Researcher: The target is an archaeal class I SAM-dependent methyltransferase.

Target sequence: MKILDIGCGNSKYLAKNAKEMVIGLDSSKLPGVDIVQNLEKTPLPFKKDEFDMIIASHVLEHISNFVPLIKEMWRITKNKGLIKIKTPFYSSWGQFNDPTHVRSFTPFTFDYFIGKNNYSHEVKKENEFNFSIKKLRIHFGVGKSKKFNWLFDPIINLNKKFYCRFFAWIFPAAEIEYELIVLK

Starting minibinder: YEDLSPEEQQQQEQKELQIIILMAQLFSISINGLHLALRTGDPKEKKEIIKTLKKISKKYYKKIKKLQ

Co-folded model of the target and the binder:
Amino acid sequence: MKILDIGCGNSKYLAKNAKEMVIGLDSSKLPGVDIVQNLEKTPLPFKKDEFDMIIASHVLEHISNFVPLIKEMWRITKNKGLIKIKTPFYSSWGQFNDPTHVRSFTPFTFDYFIGKNNYSHEVKKENEFNFSIKKLRIHFGVGKSKKFNWLFDPIINLNKKFYCRFFAWIFPAAEIEYELIVLK
Amino acid sequence: YEDLSPEEQQQQEQKELQIIILMAQLFSISINGLHLALRTGDPKEKKEIIKTLKKISKKYYKKIKKLQ
């Protein structure tokens, strides 16, 4: 199982077993980084269908060249391969504290990439690339606040549309997690 | 909603209002229940508060799911 950790920094994904080969990619030369690459520059230095899984943890909120990067993640991932994404949730104060953040995410952001709404043409041409959503979960807290997630995550995720429309700004969440399946 | 008759549109709006009310109630109950659980010094009392909170939450989840 070949895994790419993009924007891995100092916290590269640790292989769970000997069957997992992990390649760390970051714009900075740091311990654990196998390839130094600017994610704002596409194409990425990989062949099509090279990876079984990509991990993008707390990186995509920093990327200005977002749509081309998503297309590249699709290209280099095998059919039915997995892309795991975690980002600050749009109502998190932490999303706004970091001056290097250039975009925020909702439960519906990736609908634009899979043709689920009338505006998908703004990010992709028909049949250019596609995904399905395997997992979509909003997390109330990160770090020490995770101890309250058992109580609040189910409420938040029971109806994500209503949470976002009516409660997200008065009862914020910290993080949103996606798992996308690449479709070729 | 544009394809719905006026009567169907009103029914959908009432369902949405009910979901909002139930979610608001559940957030309030959950915050108050957590506050009580964190204030108590008695581990047995804390466990019972959390158990009650989970039971109430299940009733709300069931009702909200029926409206969705």

Modeller: All structures and binding outcomes here are predictions, with no experiment behind them.

Researcher: The first trial changes the binder's A to G at position 24 and L to W at position 26. A24 rests against target F167, and L26 against target I155. What happens?

Modeller: The pair is a predicted gain and becomes the current lead. G24 only grazes F167, while W26 covers target P154 as well as I155. The broader ring may be responsible, though neither replacement is tested alone.

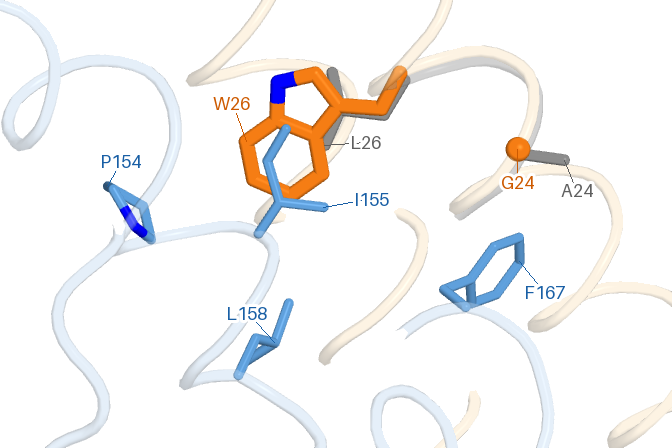
L to W at position 26 and A to G at position 24, with old side chains gray, new ones orange, and target P154, I155, L158 and F167 blue. In every panel, a dashed line is a polar contact in that particular model; a bond that most other predictions lack is treated as absent in the text.

Researcher: What about I to Q at position 31 and S to Y at position 57? I31 contacts target F152 and F171, and S57 skims target L151.

Modeller: They are expected to hurt. Y57 reaches target P154 and I155, but binder W26 loses P154, and Q31 makes no lasting contact. The tyrosine may compete for surface already covered.

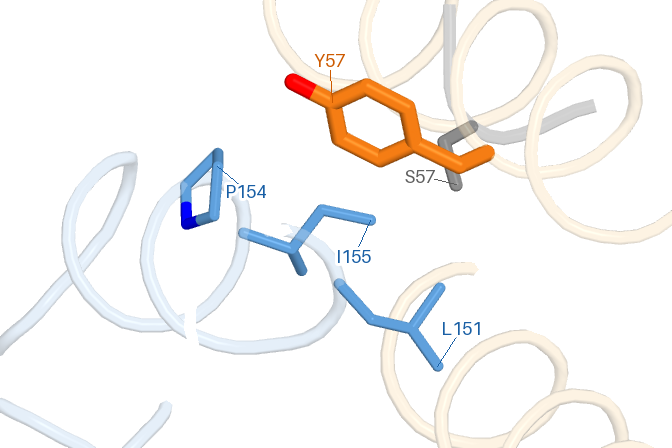
S to Y at position 57, with target L151, P154 and I155.

Researcher: And L to F at position 53 with Y to V at position 61? The old residues touch target L151 and L158, respectively.

Modeller: That is a large predicted loss. The binder cannot be placed reliably on the target, so no contacts explain it.

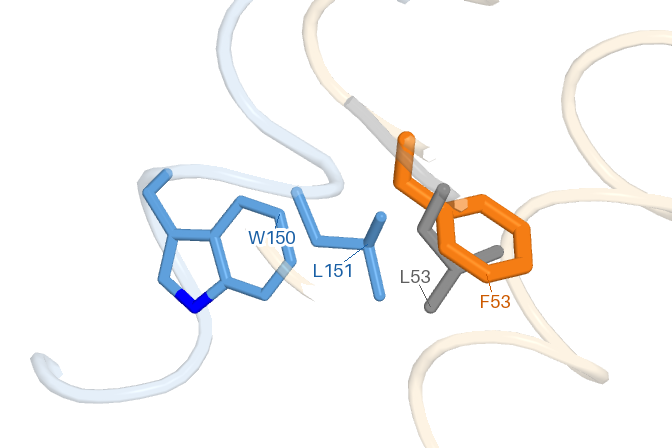
L to F at position 53, with target W150 and L151.

Researcher: Suppose Y to V at position 61 comes with W to M at position 26. Y61 meets target L158, and W26 spans target P154 and I155.

Modeller: A loss is predicted. V61 keeps L158, but M26 holds only I155, suggesting that a flexible chain covers this patch less well than a flat ring.

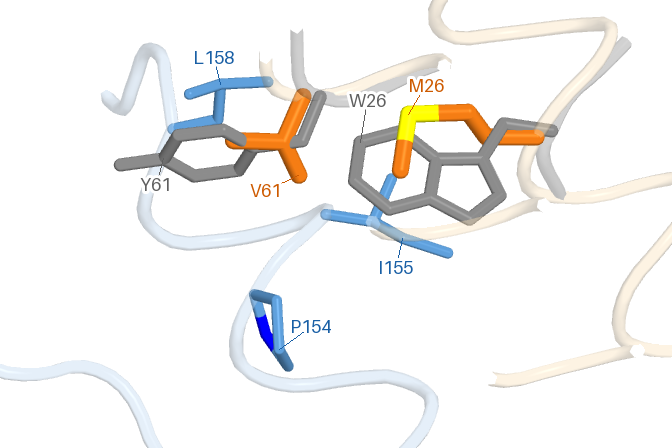
W to M at position 26 and Y to V at position 61, with target P154, I155 and L158.

Researcher: Take I to Y at position 19, L to I at position 38 and Y to L at position 61. The originals contact target F162, F148 (faintly) and L158, respectively.

Modeller: These are expected to hurt badly. Y19 adds target F166, F167 and a hydrogen bond to the backbone of target Y163, while binder I20 and M23 each lose an aromatic partner. I38 leaves F148, and L61 shifts to target P154 and I155. The new tyrosine may displace its neighbours.

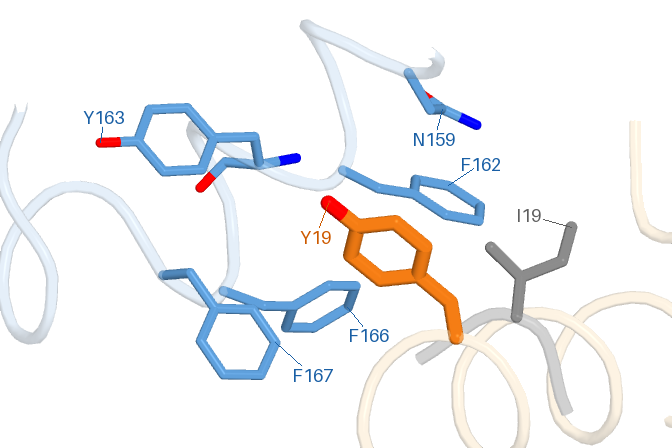
I to Y at position 19, with target F162, Y163, F166 and F167.

Researcher: How do I to L at position 50 and Y to M at position 61 fare? I50 lies against target W150, and Y61 against target L158.

Modeller: They bring a predicted loss. M61 adds target P154, but L50 scarcely reaches W150, perhaps because its different branching fits that ring poorly.

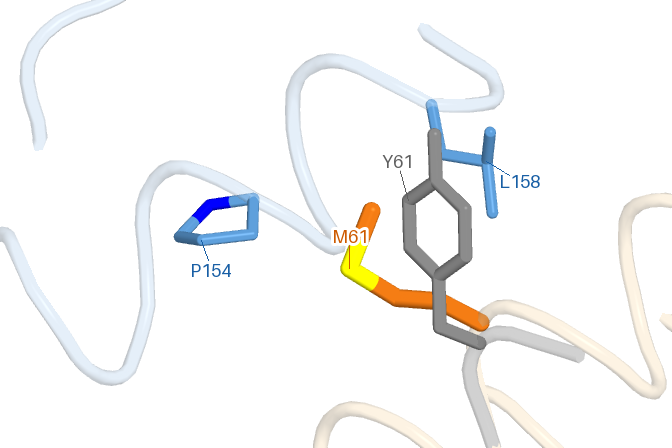
Y to M at position 61, with target P154 and L158.

Researcher: Consider I to V at position 20, M to L at position 23 and K to M at position 54. On the target, I20 touches F162 and F166, M23 touches Y163 and F167, and K54 touches W150.

Modeller: The combination is expected to hurt. V20 adds F167 and M54 keeps W150, but L23 loses Y163. Methionine's longer reach may matter at position 23.

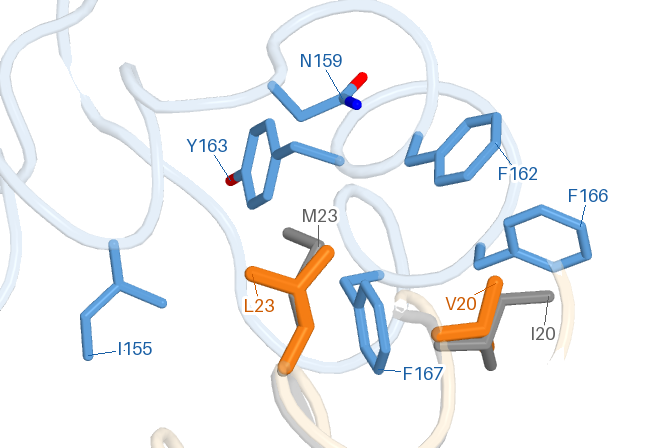
M to L at position 23 and I to V at position 20, with target F162, Y163, F166 and F167.

Researcher: What if I to V at position 20 comes with S to A at position 30? I20 contacts target F162 and F166, and S30 faces target L151 and F152.

Modeller: This predicted gain becomes the current lead. V20 again adds target F167, A30 keeps serine's partners, and binder W26 hydrogen-bonds to the backbone of L151. Alanine plausibly suits both the helix and this oily surface, though its share of the gain is not isolated.

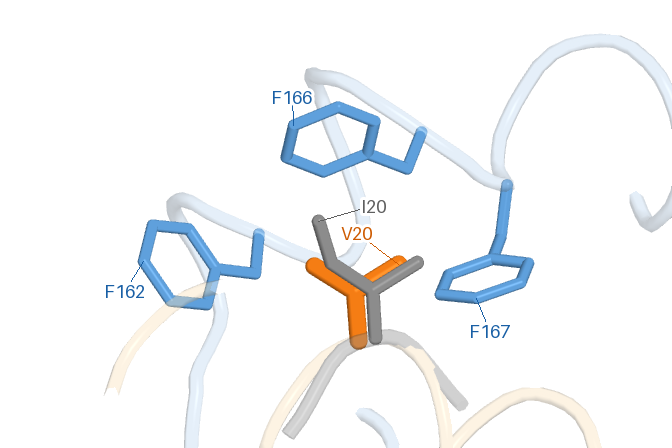
I to V at position 20, with target F162, F166 and F167.

Researcher: Now take W to L at position 26, F to M at position 27 and Y to A at position 61. On the target, W26 meets L151 and I155; F27 meets F152, I155, I156, Y163, F167 and F171; and Y61 now meets P154, I155 and L158.

Modeller: The predicted loss is large. L26 keeps only I155, without the hydrogen bond, M27 loses F152, I156 and F171, and A61 hardly reaches L158. Removing three rings probably strips away too much nonpolar packing.

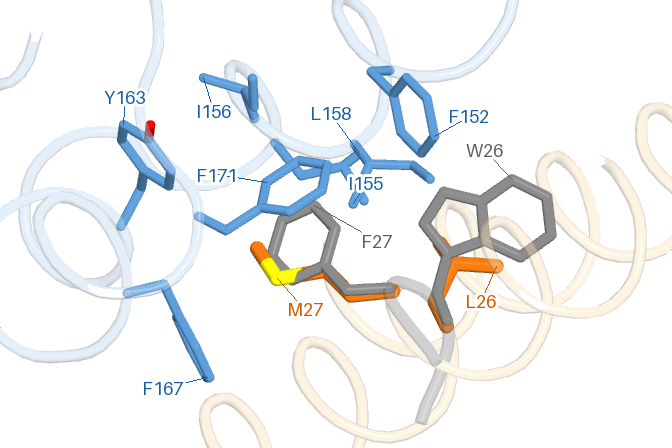
F to M at position 27 and W to L at position 26, with target F152, I155, I156, Y163, F167 and F171.

Researcher: What of I to T at position 31, L to A at position 34 and A to L at position 37? I31 now only brushes target F152, L34 contacts target F148 and L151, and A37 has no stable partner.

Modeller: They are expected to help, and all are carried forward. T31 grazes target F152 and F171, A34 sits against F148 and F152, and binder L37 and L38 both engage F148. Moving bulk along the helix may let it settle around that ring.

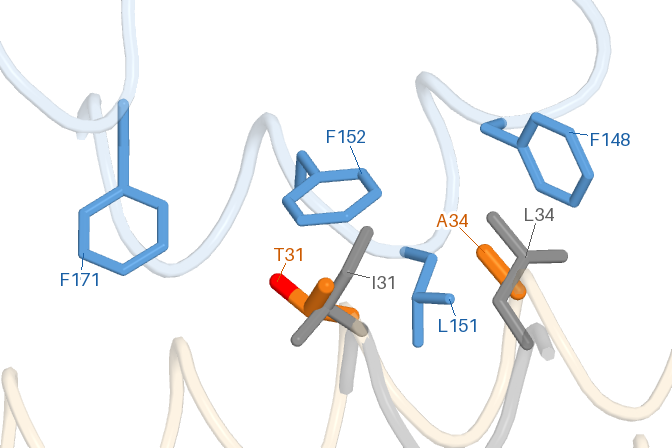
L to A at position 34 and I to T at position 31, with target F148, L151, F152 and F171.

Researcher: And I to E at position 19, G to D at position 24 and I to V at position 64? The originals touch target F162, F167 (lightly) and L158, respectively.

Modeller: The result is a predicted loss. Those partners remain, and E19 hydrogen-bonds to target N159, but binder Q68 loses N159 and binder M23 loses target Y163. Burying carboxylates against aromatic faces is probably costly.

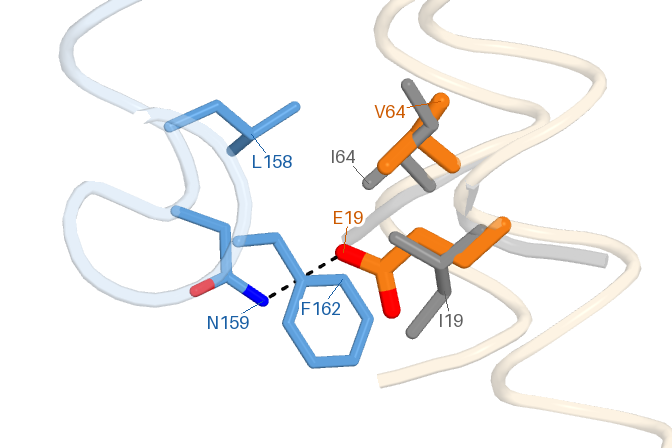
I to E at position 19 and I to V at position 64, with target L158, N159 and F162.

Researcher: How about L to A at position 17 and Y to K at position 61? L17 makes no lasting target contact, and Y61 lies on target L158.

Modeller: A gain is predicted, making this the current lead. A17 stays off the target, and K61 keeps L158, presumably through its hydrocarbon stem. The contacts do not explain the improvement.

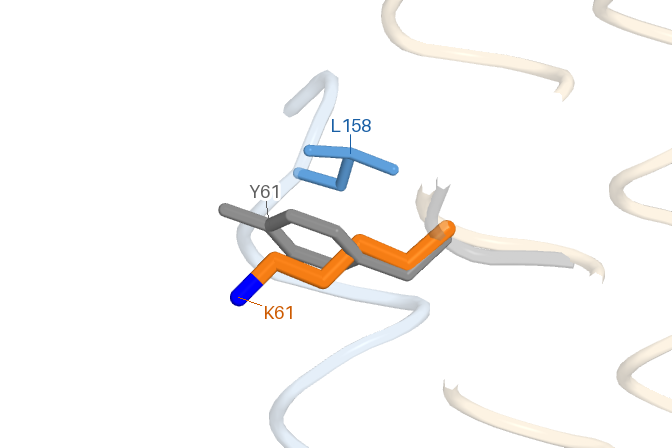
Y to K at position 61, with target L158.

Researcher: What follows from Q to R at position 9 and S to A at position 28? Neither original consistently touches the target.

Modeller: The prediction is essentially unchanged, so the current lead stays. The new residues also lack target partners, which probably explains it.

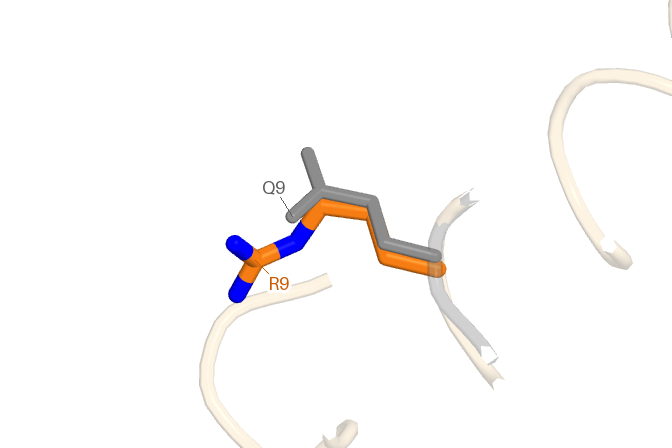
Q to R at position 9, with no target residue near enough to draw.

Researcher: And E to D at position 16 with T to I at position 40? E16 contacts target F162, while T40 sits in a loop without a target partner.

Modeller: They are expected to be neutral and are not kept. D16 still reaches F162 and I40 adds no contact, so the interface seems undisturbed.

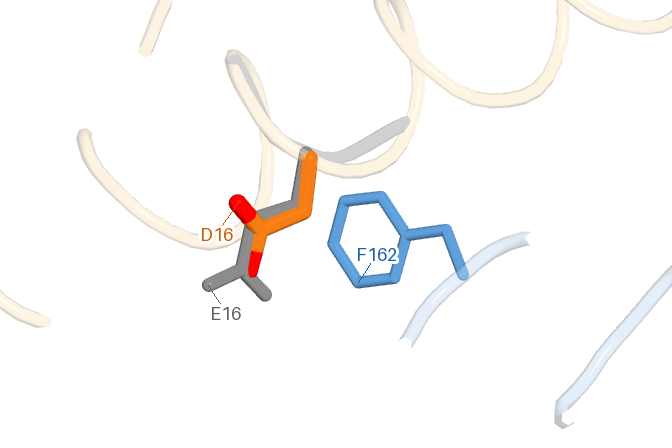
E to D at position 16, with target F162.

Researcher: Consider E to Y at position 16, V to Y at position 20 and K to V at position 61. On the target, E16 touches F162, V20 touches F162, F166 and F167, and K61 touches L158.

Modeller: Together they are expected to hurt. Y16 and V61 retain those partners, but Y20 loses F162. Tyrosine may be too bulky to nestle among the three rings.

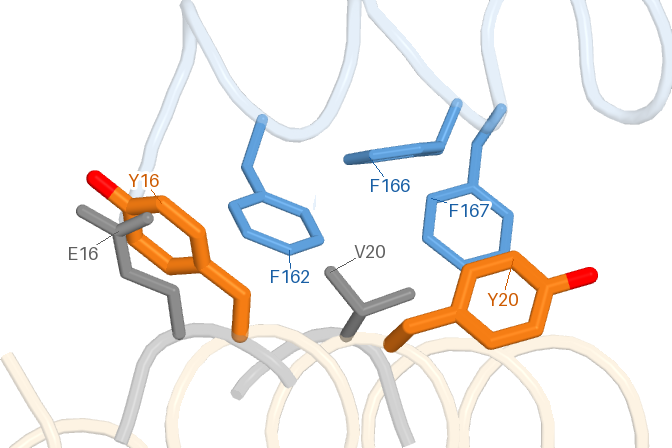
V to Y at position 20 and E to Y at position 16, with target F162, F166 and F167.

Researcher: What about W to V at position 26 and F to S at position 27? W26 covers target P154 and I155, and F27 sits among target F152, I155, I156, Y163, F167 and F171.

Modeller: That gives a large predicted loss, with no dependable bound arrangement. These small side chains probably cannot fill the centre of the interface.

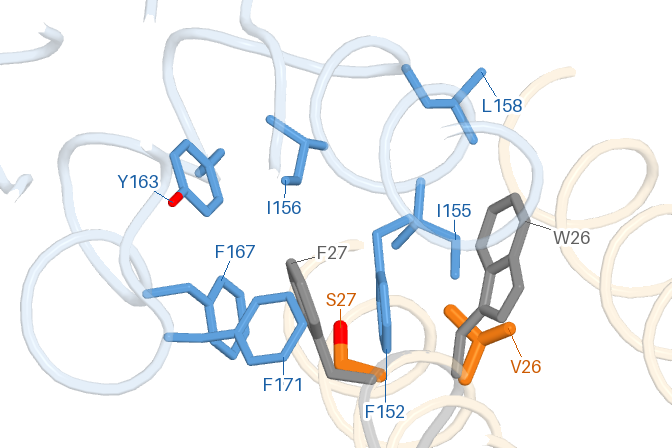
F to S at position 27 and W to V at position 26, with target F152, I155, I156, Y163, F167 and F171.

Researcher: How does L to F at both positions 37 and 53 fare? L37 contacts target F148, and L53 contacts target W150 and L151.

Modeller: It is expected to hurt. Both rings keep those partners, but binder A34 loses target F152. The extra bulk may prop the surfaces apart.

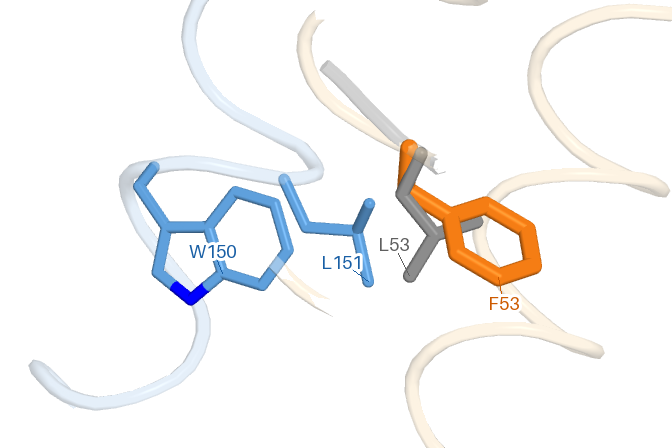
L to F at position 53, with target W150 and L151.

Researcher: And I to T at position 50 with K to E at position 54? Both originals rest on target W150.

Modeller: No real change is predicted, and the current lead stands. Both replacements still touch W150, suggesting that this spot tolerates polar side chains.

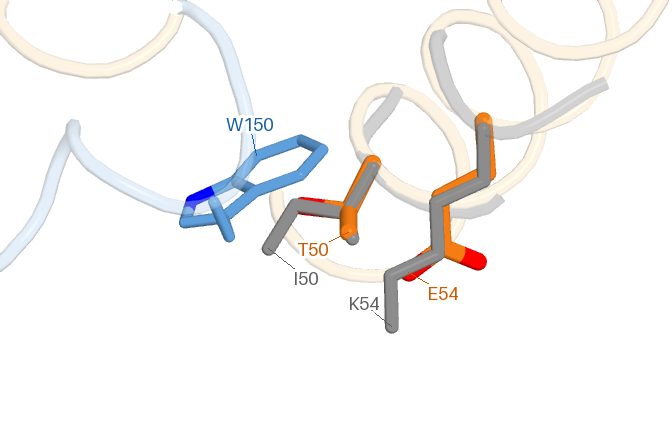
I to T at position 50 and K to E at position 54, with target W150.

Researcher: Which design is best overall?

Modeller: The one from the twelfth trial, carrying A17, V20, G24, W26, A30, T31, A34, L37 and K61. It is a large predicted gain over the start, with a confidently modelled interface.

Final sequence: YEDLSPEEQQQQEQKEAQIVILMGQWFSIATNGAHLLLRTGDPKEKKEIIKTLKKISKKYKKKIKKLQ

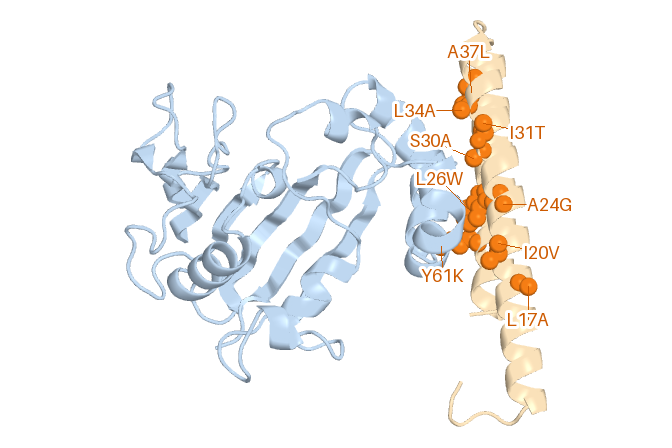
The final complex, with the target pale blue, the binder pale orange and side chains that differ from the start as orange spheres.

Researcher: What does this target want from a binder?

Modeller: The predictions favor a nonpolar face against its aromatic-rich helices. At the centre, the binder's first helix places two large rings: W26 over target P154 and I155, and F27 in the cluster around target F152, Y163 and F167. Beside them, compact V20 and long, flexible M23 meet target F162 and its neighbours. Small A30 and A34 lie against target F152, with L37 and L38 on target F148.

On the binder's second helix, leucine is favored at position 53, against target W150 and L151. Positions 50 and 54 accept polar residues, and lysine suits position 61, beside target L158.

The predictions argue against shrinking positions 26 and 27, putting rings at 19, 20, 53 or 57, and placing acids at 19 and 24. Since every trial combines replacements, each of these preferences remains an inference.